A tryptophan in a loop of the target, a DUF4248 domain-containing protein from an unclassified Prevotella, offers a broad aromatic surface among the helices and loops of the binding site. Its designed partner is a helical minibinder of 87 residues. All structures and outcomes described here are computational predictions, and none has been measured.

Target sequence: MIEERRYSKRELARLYWPETQNIKSALKNLRQDIKGCPELVEALSHTHWNINRHSYSAEQVRLIVKFLCEP

Starting binder sequence: NSDEEAIEIVKEILSILWEILRILEGKEESLSPEDKIIKKELKSVRASARELLRDLRQGKAKGVSLEELRAAKETYEALYEIFKAQQ

Computed backbone of the complex, before any changes:
């Protein structure tokens, strides 16, 4: 279960794509899932999207789970 | 439109798979050989369903049958009830 907290992009990619062993591929998959959902991209654009390039804030994680479902 | 309905059904399937896999992972050390096979298969289905969800949202999915998706959802709902009853 995803907690309401900051997650690193690596952590979240591992949670969403646990069978993808290469971390760069898992990160790519997560980015493609997000980019493939315009409503999620729009929602994230209203947050501080790029303040920390290596992690998502709790609010961003909540939005990701809303649109991509629980990992 | 039919892609929007397909997206919602796939999201429901992912939610059901999450519930089943949560139960099976809680039992990891005591899973029967048959349930270990089911767990492995469900992980593969989960990955396929995420790929389908992405393809649907990008308009890249072809030949998607709502009836097949609804049947799959019913299958996983039934499977969930079986594992839930064993808790």
């Amino acid at each position: 279960m995803i907690e309401e907290r900051r997650y690193s992009k690596r952590e979240l990619a591992r949670l969403y794509w646990p069978e993808t062993q290469n971390i760069k591929s898992a990160l790519k998959n997560l980015r493609q899932d997000i980019k493939g959902c315009p409503e999620l991209v729009e929602a994230l654009s209203h947050t501080h999207w790029n303040i920390n390039r290596h992690s998502y804030s709790a609010e961003q994680v909540r939005l990701i789970v809303k649109f991509l479902c629980e990992p | 439109n039919s892609d929007e309905e397909a997206i919602e059904i796939v999201k429901e399937i992912l939610s059901i798979l999450w519930e089943i896999l949560r139960i099976l992972e809680g039992k990891e050390e005591s899973l029967s050989p048959e349930d270990k096979i089911i767990k492995k298969e469900l992980k593969s289905v989960r990955a396929s369903a995420r790929e389908l969800l992405r393809d649907l949202r990008q308009g890249k999915a072809k030949g998607v049958s709502l009836e097949e998706l609804r049947a799959a959802k019913e299958t996983y709902e039934a499977l969930y009830e079986i594992f839930k009853a064993q808790q």

The tryptophan is target W17, and the binder meets it with helix 2. Along that helix, binder R50 and E51 rest against W17, K43 and R46 engage target E19, R54 forms a salt bridge with target D33, and R57 and Q58 reach target C37 and G36, respectively. From helix 1, binder K11 and L14 lie against target C69, while W18 meets both ends of the target chain. Each trial is compared with the reference, meaning the best design up to that point.

Trial 1 makes the edit E51I, and the predicted change in binding is an increase. Binder position 51, in helix 2, lies against target W17 both before and after. The partner is unchanged, so the gain probably reflects a better chemical match: a branched hydrocarbon suits an indole ring, whereas a carboxylate is costly to shield from water. E51I enters the reference.

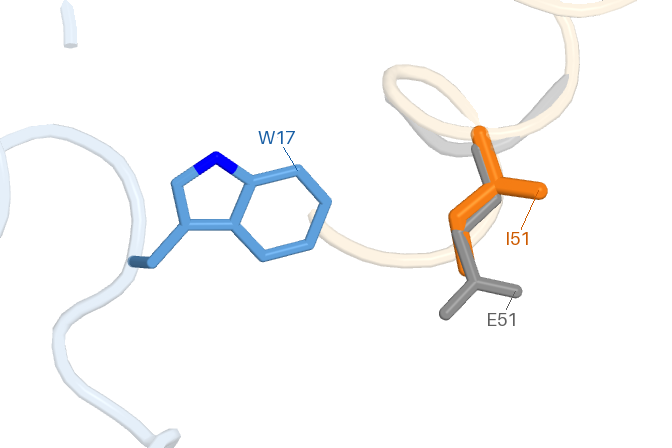
E51I beside target W17, with the old side chain in gray, the new one in orange and target residues in blue. Only one of the repeated predictions is pictured each time, with dashes for its possible hydrogen bonds; some don't hold up in repeat predictions, and the text doesn't count them.

Engineered into the reference in trial 2, R50I is predicted to loosen binding greatly. In the reference, binder R50 donates hydrogen bonds to the backbone of target Y16 and E70 and rests against target Y16, W17 and P71. The variant yields no reliable placement on the target. Isoleucine is shorter and has no side-chain donor, which suggests that a nonpolar surface cannot replace the reach and polar tip of arginine. R50 stays.

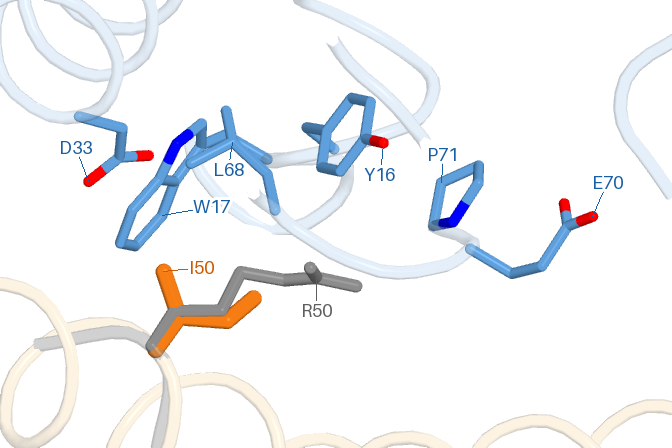
R50I laid onto the earlier design's pose, with target Y16, W17, D33, L68, E70 and P71.

For A47P/I51V/R57H in trial 3, predicted binding is far lower. Beforehand, binder A47 grazes target W17, I51 lies against it, and R57 contacts target C37 while hydrogen bonding to the backbone of target F67. Afterwards, the complex cannot be modelled with confidence. Proline may distort helix 2, valine offers the tryptophan less surface, and histidine may fall short of the backbone. The blame cannot be apportioned, and all three edits are dropped.

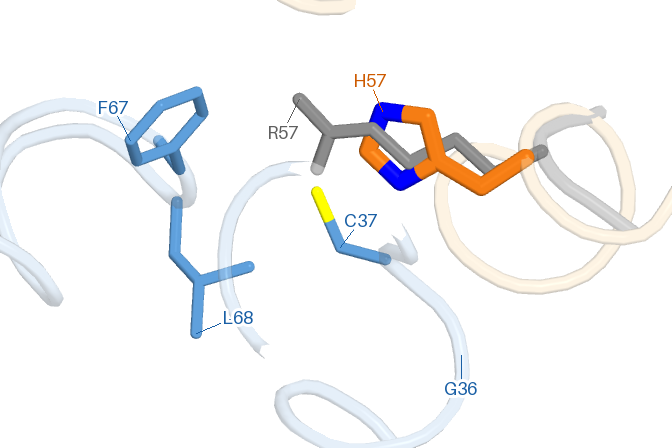
R57H with target G36, C37, F67 and L68.

Trial 4 introduces E19H into the binder, with a predicted increase in binding. This helix 1 residue, distinct from the target's own E19, has no persistent contact with the target as either glutamate or histidine. The edit removes a negative charge, but the contacts do not explain the gain. It is carried forward.

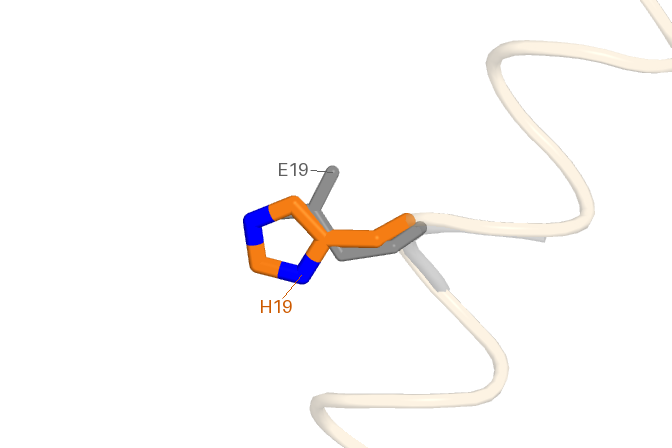
Binder E19H, with no target residue close enough to be drawn.

Built into the reference in trial 5, W18Y/A47E is predicted to tighten binding. In helix 1, binder W18 touches target M1 and E70, and the smaller tyrosine keeps only E70. In helix 2, glutamate extends further than the alanine that grazed target W17, and it settles against both W17 and target E19. Its methylene groups may add useful cover to the ring, although a carboxylate near another glutamate is not an obvious advantage. Neither edit is tested alone, so the gain belongs to the pair, and both are retained.

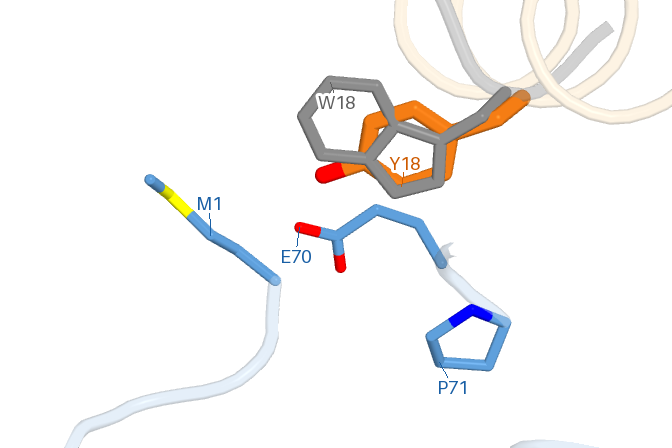
W18Y with target M1, E70 and P71.

For K11R/R22F/Q58N in trial 6, modelled binding is much lower. In the reference, binder K11 rests on target C69, R22 brushes target M1, and Q58 lies against target G36. The variant has no dependable bound arrangement. A bulkier charged tip at 11, an aromatic ring replacing the charge at 22, or a shorter amide at 58 could each be responsible. None is kept.

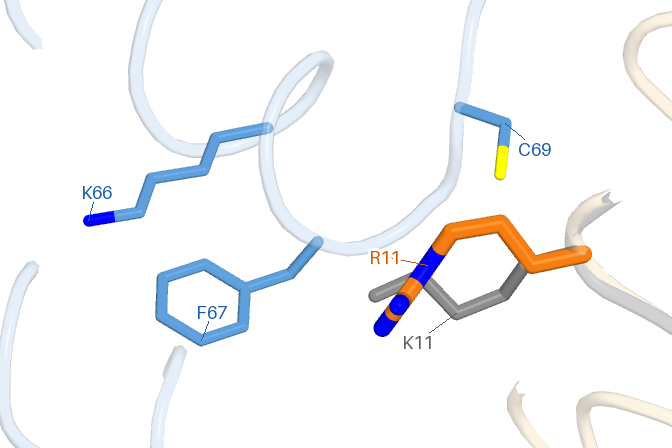
K11R laid onto the earlier design's pose, with target K66, F67 and C69.

Trial 7 combines D3R/K73R, and the predicted change in binding is essentially none. Binder position 3 in helix 1 and position 73 in helix 3 lack steady contact with the target before and after. One edit reverses a charge and the other conserves it, apparently too far from the interface to matter. The reference is unchanged.

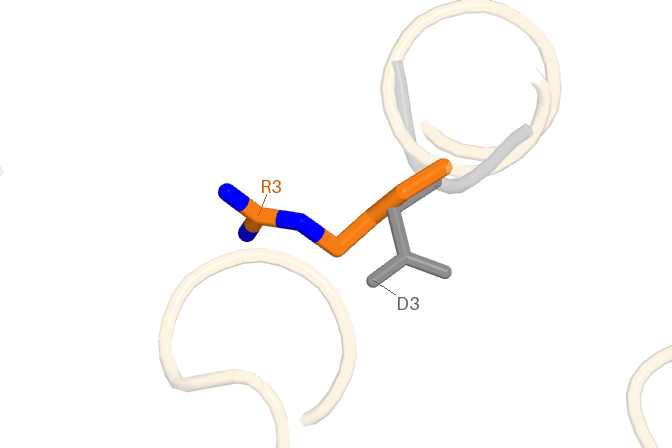
D3R, with no target residue near enough to appear.

Placed in the reference in trial 8, R50T is predicted to weaken binding sharply. The arginine's hydrogen bond to the backbone of target Y16 and its contacts with target Y16, W17 and P71 give way to an uncertain placement of the binder. Threonine can donate a hydrogen bond, but its hydroxyl sits close to the helix and probably cannot span the gap. The edit is discarded.

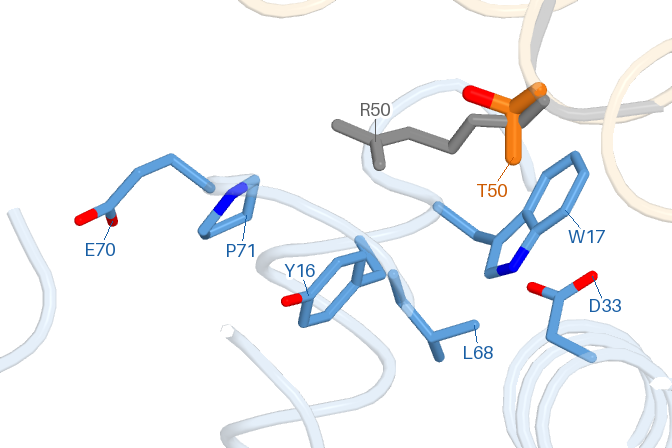
R50T superimposed on the earlier design's pose, with target Y16, W17, D33, L68, E70 and P71.

For S44K/A49S/A78R in trial 9, predicted binding is higher. Binder positions 44 and 49 are in helix 2 and position 78 is in helix 3, and none holds a lasting contact with the target in either design. The added positive charge might complement acidic target residues at a distance, or the edits might subtly adjust the helical bundle, but the contacts offer no explanation. All three join the reference as a group.

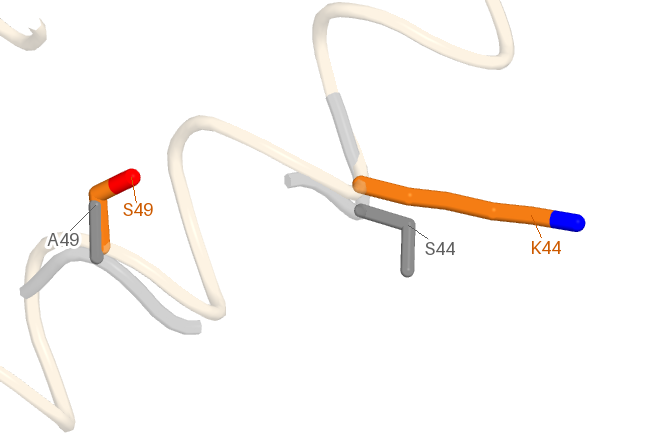
S44K and A49S, with no target residue within drawing range.

Trial 10 tests I37E, with no appreciable predicted change in binding. Binder position 37, in helix 2, makes no regular contact with the target as either residue, which plausibly explains why exchanging a hydrocarbon for a charge matters so little. The reference keeps isoleucine.

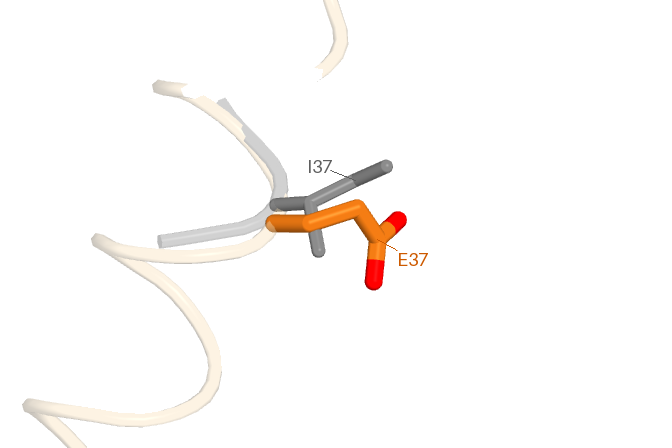
I37E, with no target residue close enough to be shown.

Engineered into the reference in trial 11, R50S is predicted to loosen binding severely. Binder R50 bridges target Y16, W17 and P71, whereas the serine variant finds no convincing position on the target. As with threonine, a short polar side chain seems to supply neither the reach to the Y16 backbone nor the surface to cover the surrounding rings. Arginine is retained.

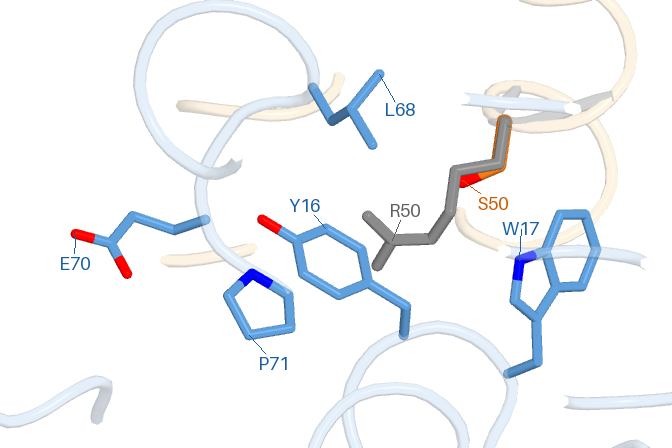
R50S laid onto the earlier design's pose, with target Y16, W17, L68, E70 and P71.

For R50L in trial 12, computed binding is far lower. Leucine could in principle mimic the aliphatic stem that binder R50 lays against target Y16, W17 and P71, but it cannot make the backbone hydrogen bond, and no trustworthy complex emerges. Leucine favors helices more than isoleucine or threonine does, so poor helix formation is unlikely to be the common cause of the losses here. The edit is not adopted.

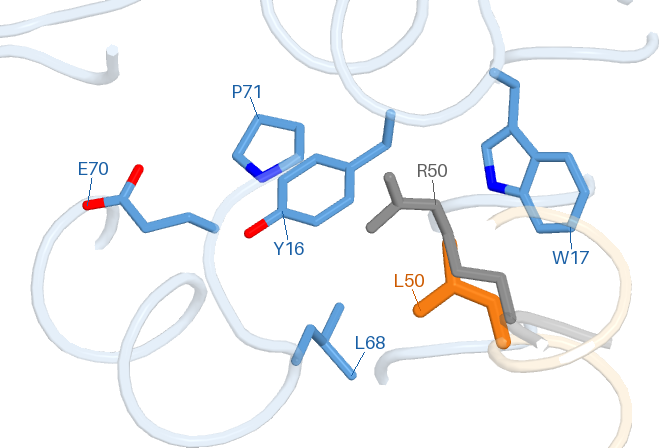
R50L with target Y16, W17, L68, E70 and P71.

Trial 13 introduces G26P, and the predicted change in binding is negligible. Neither residue at this helix 1 position of the binder has a stable contact with the target. Proline restricts the backbone far more than glycine, but any local adjustment appears not to reach the interface. The reference keeps glycine.

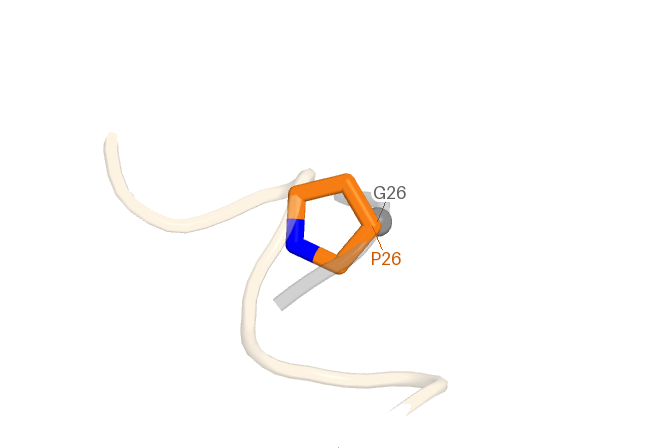
G26P, with no target residue near enough to be drawn.

Added alone to the reference in trial 14, K73R is predicted to preserve binding. Binder position 73 keeps its positive charge and still has no steady target partner. Read with trial 7, this suggests that D3R also has little effect, and that the two edits were not cancelling each other. K73 remains.

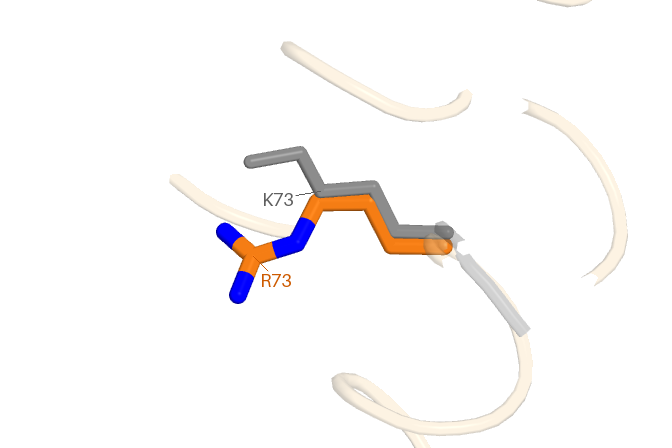
K73R, with no target residue close enough to appear.

For K43F/R57L in trial 15, predicted binding is much lower. Binder K43 only skims target E19, and phenylalanine instead lies against target P18. Leucine at 57 keeps the contact with target C37 but loses the hydrogen bond to the backbone of target F67. The interface also shifts elsewhere: binder R50 gives up its hydrogen bond to target Y16 and its contact with P71, and bonds to the backbone of target L68, against which binder L53 now rests. The new nonpolar contacts apparently fail to compensate for the disturbed backbone bonds, though neither edit can be singled out. Both are dropped.

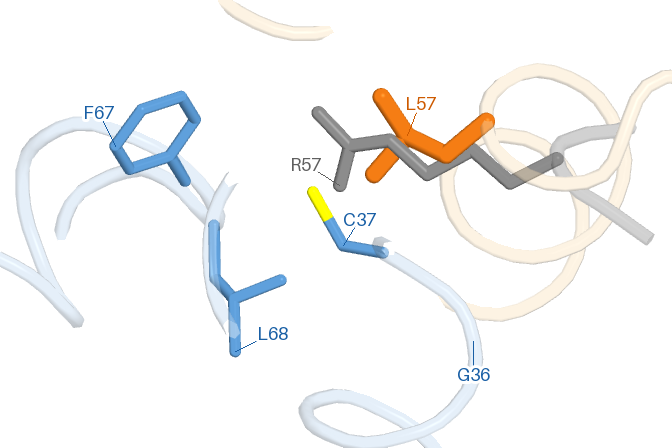
R57L with target G36, C37, F67 and L68.

Trial 16 makes the edit R50W, and the predicted change in binding is a large decrease. In place of the arginine's contacts with target Y16, W17 and P71, there is no well-defined bound state. Tryptophan has both bulk and a hydrogen-bond donor, but its rigid, uncharged ring probably cannot present that donor to the Y16 backbone as the flexible arginine does. R50 stays.

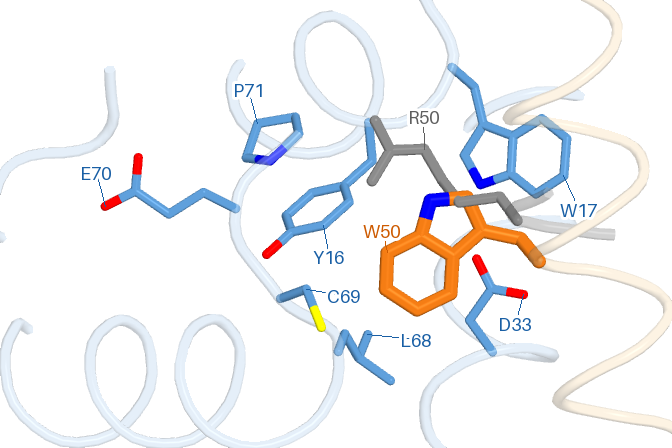
R50W with target Y16, W17, D33, L68, C69, E70 and P71.

The best design overall is the one established in trial 9, carrying W18Y/E19H/S44K/A47E/A49S/E51I/A78R. It is predicted to bind far better than the starting design, and its interface is modelled with confidence.

Final binder sequence: NSDEEAIEIVKEILSILYHILRILEGKEESLSPEDKIIKKELKKVRESSRILLRDLRQGKAKGVSLEELRAAKETYERLYEIFKAQQ

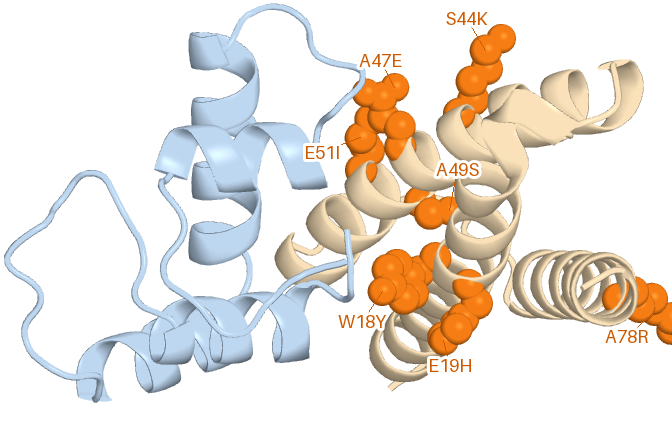
The whole final complex, with the target in pale blue, the binder in pale orange and the side chains that differ from the start as orange spheres.

Against this target, the predictions favor a helix that surrounds target W17, here with binder E47, R50, I51 and R54. The clearest requirement is arginine at 50, which bonds to the backbone of target Y16 while lying against Y16, W17 and P71. The aliphatic, small polar and aromatic replacements tried there all bring large predicted losses. At 51, nonpolar isoleucine is preferred to glutamate, while glutamate at 47 and tyrosine at 18 are supported only as a pair.

The rest of the modelled interface rests on binder R54 forming a salt bridge with target D33, R57 bonding to the backbone of target F67, Q58 meeting target G36, and K11 and L14 covering target C69. R54 and L14 are never varied, and K11, R57 and Q58 change only within unfavorable combinations, so keeping them is prudent, although their individual importance is unresolved. Positions away from the target are more tolerant and sometimes give gains that the contacts do not explain. The predictions argue against trading the backbone-bonding arginines for shorter or nonpolar side chains and, more tentatively, against proline in the contact face of helix 2.